Engineer: A lone histidine sits in the helical patch this nanobody covers on small ribosomal subunit protein uS15 from Spiroplasma. The sequences are numbered sequentially, with no antibody scheme.

Target: MDEKTYESLIKEFRLNDKDTGSTAVQIINLTRRILELTEHVKVQKKDVPAKRTLLKLVATRKTYLKYLKTQSLDKYSYEDLIKALGLKR

Starting nanobody: EVQLQASGGGLVQAGGSLRLSCAASRSISSFSFMGWYRQAPGKQRELVASINDNGRAGYPDSVKGRFAISRDNAENTVYLQMNSLKPEDTAVYYCNTITRSGKGFWGQGTQVTVSS

This is the structural model for those sequences.
Amino acid sequence: MDEKTYESLIKEFRLNDKDTGSTAVQIINLTRRILELTEHVKVQKKDVPAKRTLLKLVATRKTYLKYLKTQSLDKYSYEDLIKALGLKR
Amino acid sequence: EVQLQASGGGLVQAGGSLRLSCAASRSISSFSFMGWYRQAPGKQRELVASINDNGRAGYPDSVKGRFAISRDNAENTVYLQMNSLKPEDTAVYYCNTITRSGKGFWGQGTQVTVSS
């Protein structure tokens, strides 16, 4: 995920200009790290610690997605975020 | 918190070489890995080199054999040696790290331009 895409996603899904830690912002940050680490493990297939970290990040994002799905938000829906990130239901 | 400073970009003729540097504000021995990415205009950012915490390097096929990543723990710096450069290698190059806790940090980009 490049910087331009990241900034666009944050602007769309942050609760306000000072939001650095809401659930959606955390999901975006996790998704960026997951994509970066996925590329690393593609070229470092024997890096078991990196694969373990990748699995932890995916599990953490799943927990945050589950929580966000239960929320009633004014600015965006859960569906808006997963579509923007290219995630499956 | 980690700050990364990428440098060493410039203009070079096809077939030439260039070495990029990524200086870290903390000991690089504490990172899970460090990587170099590039982004050409209108294209997605792509990984071109990674080095893990035991010094093992990895590359995609597009640069394998031409690029070499290395690290210097004493200088807290990771290098990207780029040889046999092609016009297709023209891009902004970024370094990044993911720490052992899974936090990611990016450096500022450095422009590499390969002519003709």

How do they meet?

Analyst: All structures and binding effects here are model predictions, untested by experiment. That histidine, target His40, lies against binder Phe33 and Ser50. Binder Ile98 covers target Leu37, while framework residues reach target Asp2, Arg32, Glu36, Glu39 and Val43.

Engineer: Every substitution is in the binder, starting with p.Ser50Asp+p.Asn52Ser. In CDR2, Ser50 hydrogen-bonds to and rests on target His40, while Asn52 grazes His40, Gln44 and Asp47. What happens?

Analyst: The variant ranks worse than the start and has no reliable pose. Burying a carboxylate beside the histidine may be costly, though either substitution could be responsible.

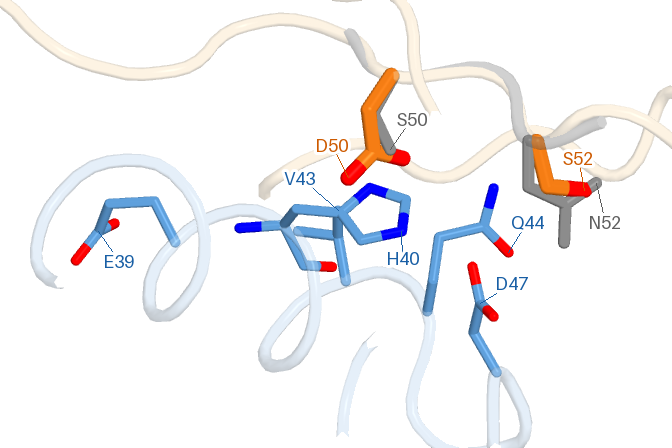
Here p.Ser50Asp+p.Asn52Ser is overlaid on the earlier pose near target His40, Gln44 and Asp47, with old side chains gray, new ones orange and target residues blue. In every panel, a dashed line is a polar contact in that particular model; some don't hold up in repeat predictions, and the text doesn't count them.

Engineer: What about p.Ala57Tyr+p.Gly58Lys? Both CDR2 residues brush target Gln44, and Gly58 also skims Val43.

Analyst: Predicted affinity is lower, and the placement becomes uncertain. Two large side chains may crowd the end of the target helix.

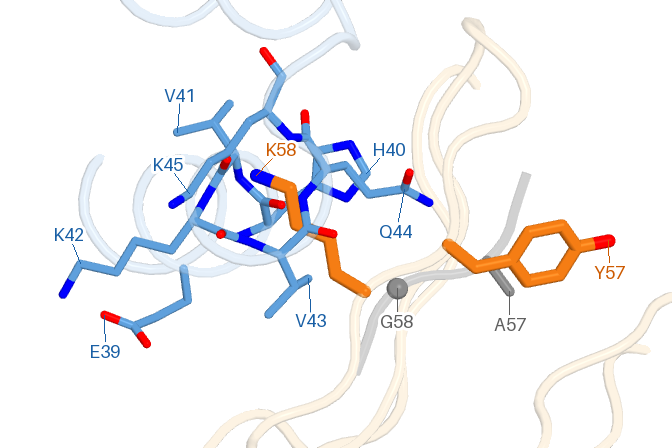
The p.Ala57Tyr+p.Gly58Lys variant is laid onto the earlier pose beside target Val43 and Gln44.

Engineer: In CDR3, Ile98 packs against target Leu37, and Gly102 only just reaches Arg33, Thr53 and Leu57. How does p.Ile98Thr+p.Gly102Glu fare?

Analyst: It ranks about level, so the start remains the running best. Thr98 hydrogen-bonds to target Arg33, as does the backbone of Glu102, whose side chain lies against and bonds to target Thr53. These polar gains perhaps just offset the lost Leu37 packing.

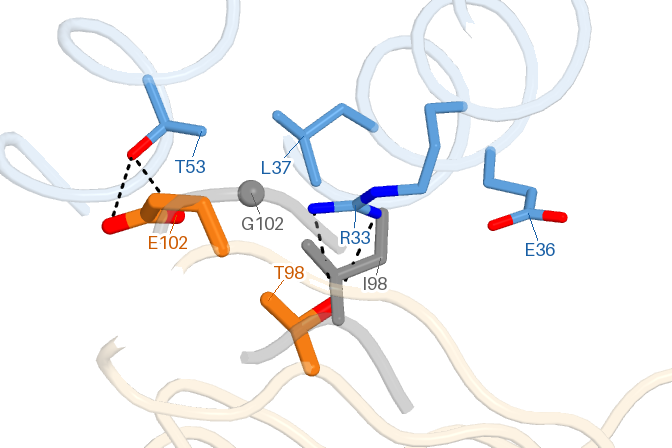
Target Arg33, Leu37 and Thr53 appear with p.Ile98Thr+p.Gly102Glu.

Engineer: And p.Ser50Thr+p.Gly58Asn, replacing the serine on target His40 and the glycine near Val43 and Gln44?

Analyst: It is expected to be a weaker binder, with no dependable pose. Position 58 may lack room for a side chain, but the threonine could also contribute.

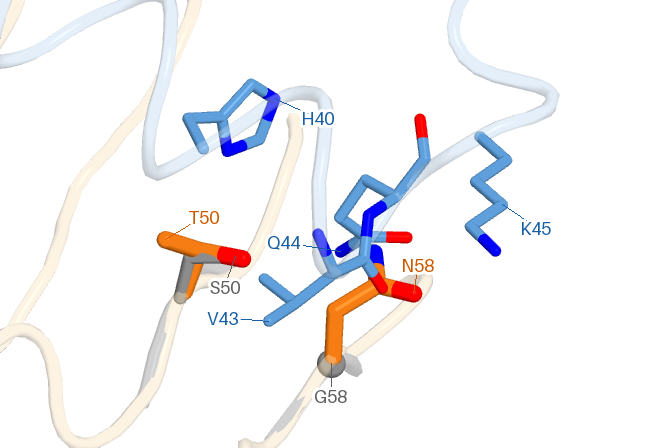
An overlay on the earlier pose shows p.Ser50Thr+p.Gly58Asn by target His40, Val43 and Gln44.

Engineer: Take p.Ser32Leu+p.Gly104Ser. Ser32 in CDR1 has no lasting target contact, and Gly104 in CDR3 hardly meets target Arg33.

Analyst: The modelled interface improves, making this the running best. Leu32 settles against target Pro49 and Thr53, and Ser104 hydrogen-bonds to target Glu36. Binder Tyr37 loses its bond to the Glu36 backbone, while binder Arg56 no longer sits close to the like-charged target Lys46. Added nonpolar packing and a new hydrogen bond plausibly help, though their shares cannot be separated.

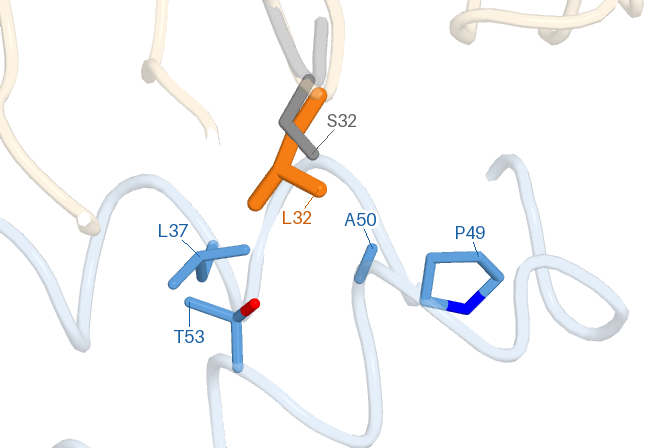
The p.Ser32Leu substitution is shown with target Leu37, Pro49, Ala50 and Thr53.

Engineer: From there, what does p.Leu32Phe+p.Phe33His do? Leu32 lies on target Pro49 and Thr53, and Phe33 on Leu37 and His40.

Analyst: It is predicted to bind far worse, and no convincing pose emerges. Phenylalanine may be too bulky at 32, or histidine too polar to cover the target's leucine.

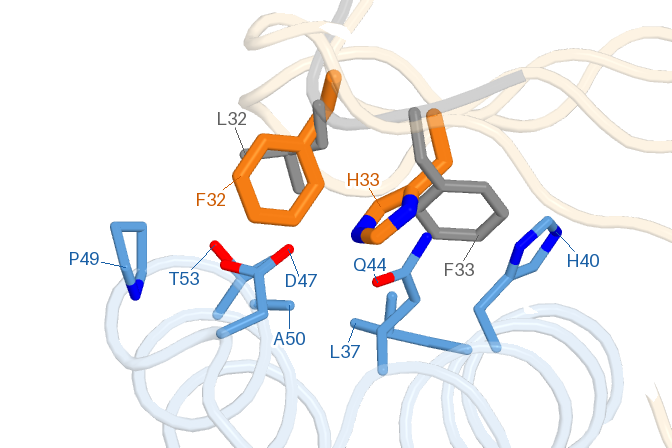
Target Leu37, His40, Pro49 and Thr53 are drawn around p.Leu32Phe+p.Phe33His.

Engineer: Consider p.Phe33Val+p.Ile98Phe. Both old residues press on target Leu37, with Phe33 also on His40 and Ile98 now also on Glu36.

Analyst: This one ranks worse. Val33 keeps target His40 but loses Leu37, while Phe98 spans Arg33, Glu36 and Leu37. Binder Leu32 gains target Ala50, and binder Tyr37 regains its bond to the Glu36 backbone. A ring at 98 apparently does not make up for removing one at 33.

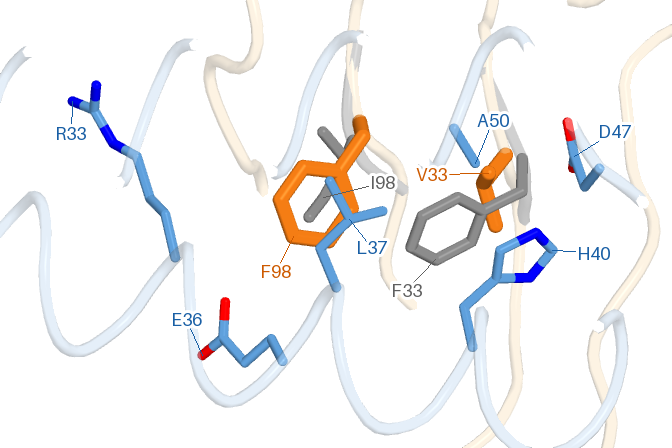
The p.Phe33Val+p.Ile98Phe pair appears with target Arg33, Glu36, Leu37 and His40.

Engineer: How about p.Phe33Tyr+p.Ser50Gly? Phe33 covers target Leu37 and His40, while Ser50 bonds to His40 and, through a backbone hydrogen bond, to Gln44.

Analyst: Predicted affinity is much lower, without a trustworthy pose. Glycine removes the hydroxyl that engages the histidine, a plausible cause, but the pair alone cannot settle it.

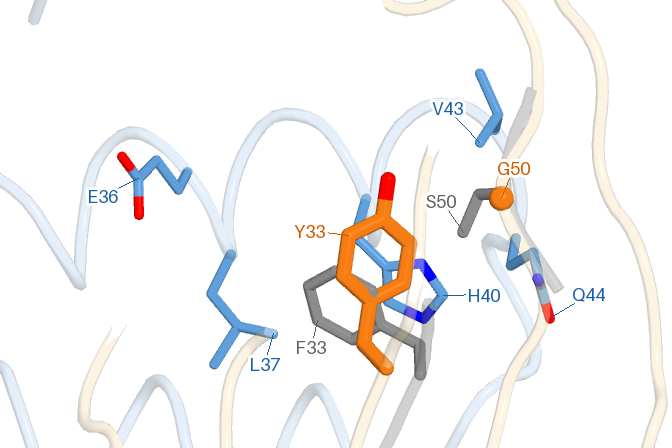
This view shows p.Phe33Tyr+p.Ser50Gly near target Leu37, His40 and Gln44.

Engineer: And p.Ser50Asn+p.Ser104Thr? One serine bonds to target His40 and Gln44, the other to Glu36.

Analyst: The modelled interface deteriorates sharply, leaving the pose unresolved. Both replacements can still hydrogen-bond, so their extra bulk or altered geometry may be the trouble.

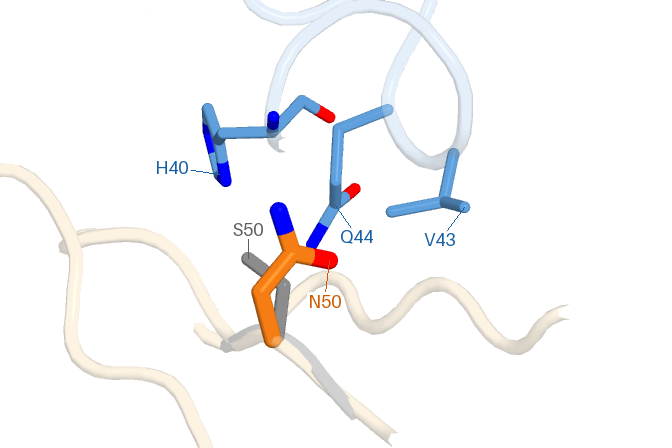
Laid onto the earlier pose, p.Ser50Asn is seen beside target His40, Val43 and Gln44.

Engineer: In p.Arg56Tyr+p.Gly58Thr, the old arginine has a backbone hydrogen bond with target Gln44, and the glycine grazes Val43 and Gln44. What follows?

Analyst: It ranks far worse and finds no settled position. Every replacement of Gly58 so far accompanies a lost pose, suggesting tight space or a need for glycine's flexibility, though none is made alone.

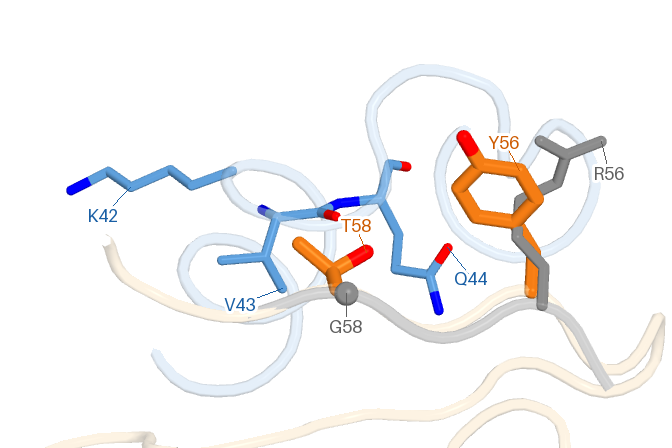
The p.Arg56Tyr+p.Gly58Thr variant is superimposed on the earlier pose near target Lys42, Val43 and Gln44.

Engineer: What about p.Asn52Lys by itself? In the running best, Asn52 hydrogen-bonds to target Asp47.

Analyst: The variant is predicted to bind worse. Yet Lys52 forms a salt bridge with target Asp47 and lies along it and Gln44, so the contacts do not explain the drop. The bridge may not repay the cost of desolvating and immobilizing a lysine.

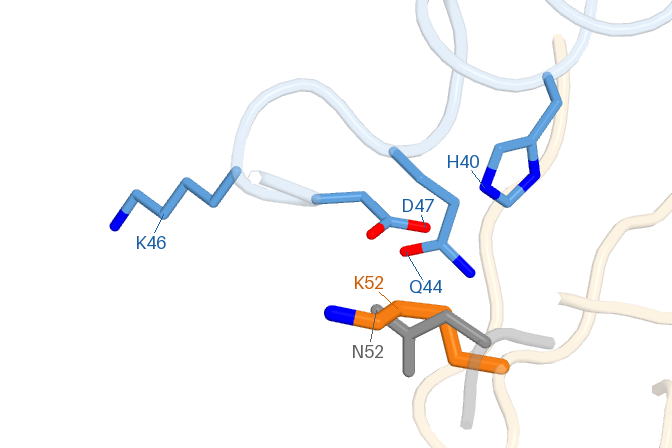
Target Gln44, Lys46 and Asp47 are shown with p.Asn52Lys.

Engineer: Now p.Tyr59Met+p.Ser104Glu. Tyr59 in CDR2 scarcely touches target Val43, and Ser104 bonds to Glu36.

Analyst: A much weaker binder is expected, with no credible pose. Glutamate would put a longer, like-charged side chain beside target Glu36, and losing the tyrosine might unsettle the nanobody's own surface.

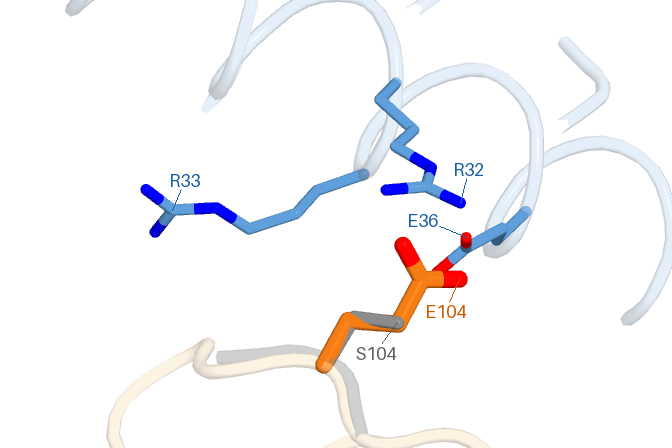
An overlay on the earlier pose places p.Ser104Glu near target Arg32, Arg33 and Glu36.

Engineer: How does p.Ser50Thr+p.Gly102Asn compare? Ser50 engages target His40 and Gln44, and the Gly102 backbone now bonds to target Arg33.

Analyst: Predicted affinity is lower. Thr50 hydrogen-bonds to both His40 and Gln44 and packs on the histidine, while Asn102 retains the backbone bond. Binder Leu32, however, loses target Pro49. A small shift across the interface may be responsible, with neither substitution singled out.

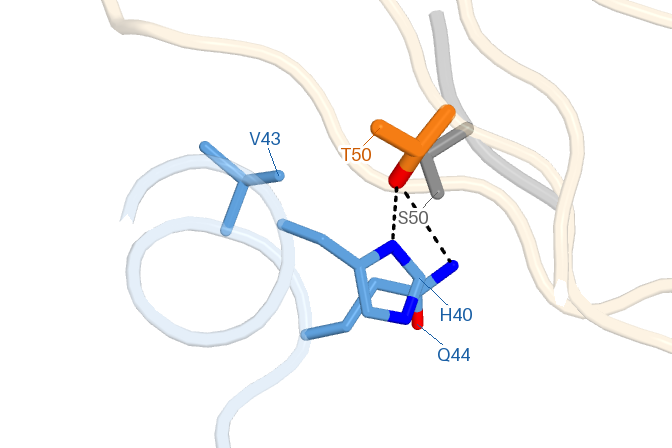
The p.Ser50Thr substitution appears with target His40, Val43 and Gln44.

Engineer: And p.Tyr59Leu+p.Ser104Arg, replacing the tyrosine near target Val43 and the serine bonded to Glu36?

Analyst: It ranks far worse, and its placement is unreliable. Arginine could complement Glu36, but target Arg32 and Arg33 are nearby. Since both charges at 104 fare poorly, size may matter more, or the shared loss of Tyr59 may explain both.

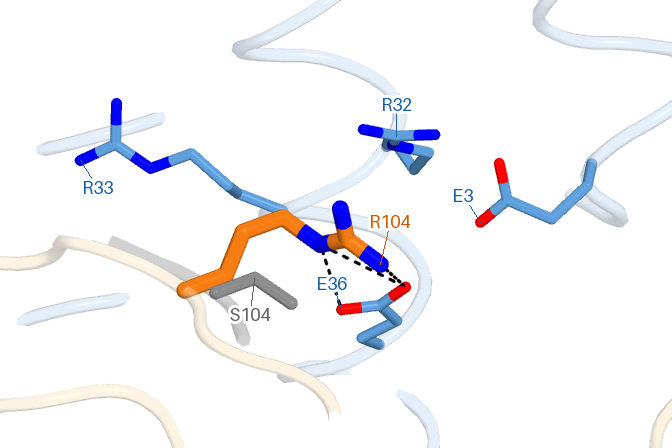
Target Arg32, Arg33 and Glu36 are drawn with p.Ser104Arg.

Engineer: What comes of p.Phe33Tyr+p.Ala57Val? Phe33 rests on target Leu37 and His40, and Ala57 brushes Gln44.

Analyst: It is expected to be a stronger binder and becomes the running best. Tyr33 keeps both contacts and adds a hydrogen bond to the target Glu36 backbone, as does binder Tyr37. Binder Ser50 and Asn52 gain bonds to target Gln44, which Val57 still only brushes. The new hydroxyl is a plausible contributor, though valine may help too. Tyrosine is evidently tolerated here, casting more suspicion on p.Ser50Gly in the earlier pairing.

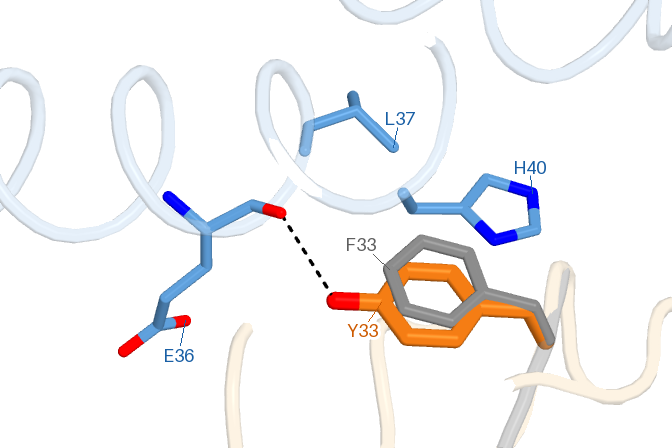
The p.Phe33Tyr substitution is shown against target Glu36, Leu37 and His40.

Engineer: Then p.Tyr33Trp, replacing the ring that covers target Leu37 and His40 and bonds to the Glu36 backbone?

Analyst: The modelled interface deteriorates badly, and no clear pose remains. This change is isolated, and the likely reading is that a double ring is too wide for the space.

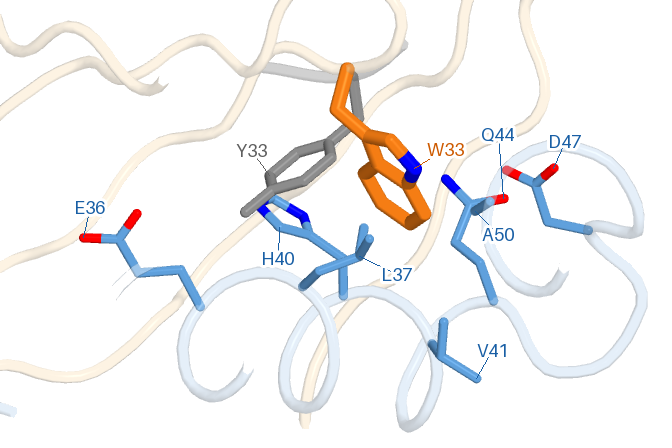
Target Glu36, Leu37 and His40 surround p.Tyr33Trp.

Engineer: What of p.Tyr33Val+p.Arg56Ala? The tyrosine contacts target Glu36, Leu37 and His40, and Arg56 has its backbone bond with Gln44.

Analyst: It is predicted to bind worse. Val33 reaches only His40. Ala56 preserves the backbone bond, but binder Asn52 loses its bond to target Gln44. As before, valine seems too short to span the leucine and histidine, though losing the arginine may also count.

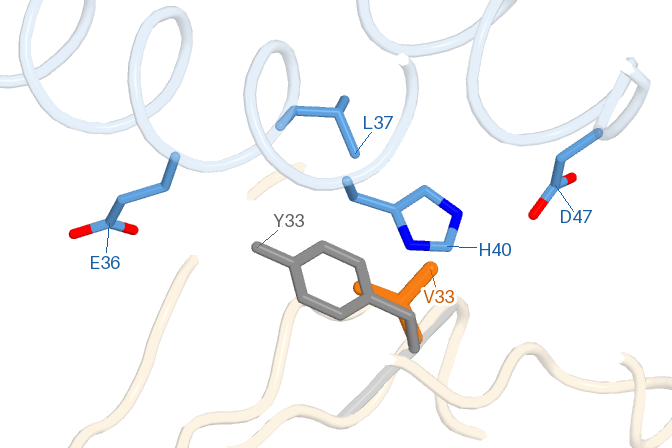
The p.Tyr33Val substitution appears near target Glu36, Leu37 and His40.

Engineer: And p.Ile98Met, where isoleucine packs against target Glu36 and Leu37?

Analyst: Predicted affinity is higher, giving a new running best. Met98 holds Leu37 and trades Glu36 for target Arg33. In the binder framework, Arg45 gains a salt bridge with target Glu36 and a bond to the Met1 backbone, and Leu47 gains a backbone bond with target Glu39. The flexible, unbranched methionine may let the surfaces settle together more closely.

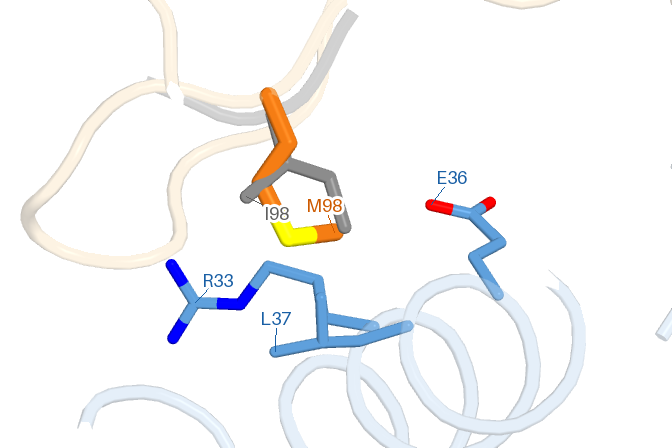
Target Arg33, Glu36 and Leu37 are shown with p.Ile98Met.

Engineer: Which design is best overall?

Analyst: That one, carrying p.Ser32Leu+p.Phe33Tyr+p.Ala57Val+p.Ile98Met+p.Gly104Ser. It ranks far better than the start, with moderate confidence in its predicted interface. Tyr33 keeps its packing there, although its bond to the target Glu36 backbone no longer appears.

Final nanobody: EVQLQASGGGLVQAGGSLRLSCAASRSISSFLYMGWYRQAPGKQRELVASINDNGRVGYPDSVKGRFAISRDNAENTVYLQMNSLKPEDTAVYYCNTMTRSGKSFWGQGTQVTVSS

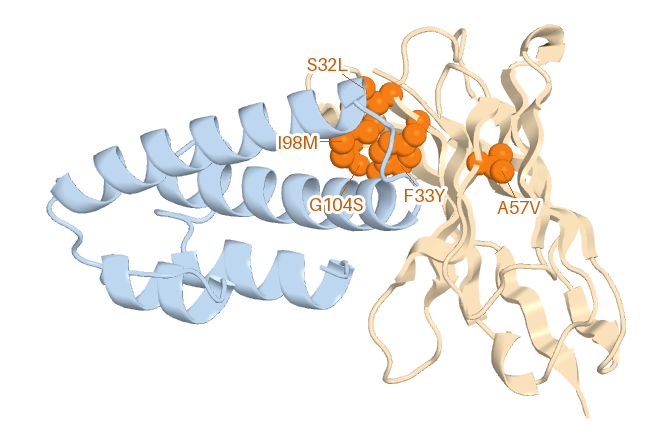
The whole final complex shows the target in pale blue and the binder in pale orange, with side chains that differ from the start as orange spheres.

Engineer: So what does this target want from a binder?

Analyst: The predictions favor nonpolar cover of the right size: leucine at binder 32 against target Pro49, Ala50 and Thr53, a six-membered ring such as tyrosine's at 33 across Leu37 and His40, and methionine at 98 over Arg33 and Leu37. Around these they favor compact polar partners, with Ser50 for target His40 and Gln44, Asn52 for Asp47, and Ser104 for Glu36. Framework Tyr37, Arg45 and Trp106 also engage target Glu36, while binder Gln39 and Leu47 hold target Asp2 and Glu39.

They disfavor tryptophan at 33 and lysine at 52, despite its salt bridge. On less certain evidence from paired substitutions, they also favor keeping Ser50, Gly58 and Tyr59, and avoiding valine or histidine at 33 and anything larger than serine at 104.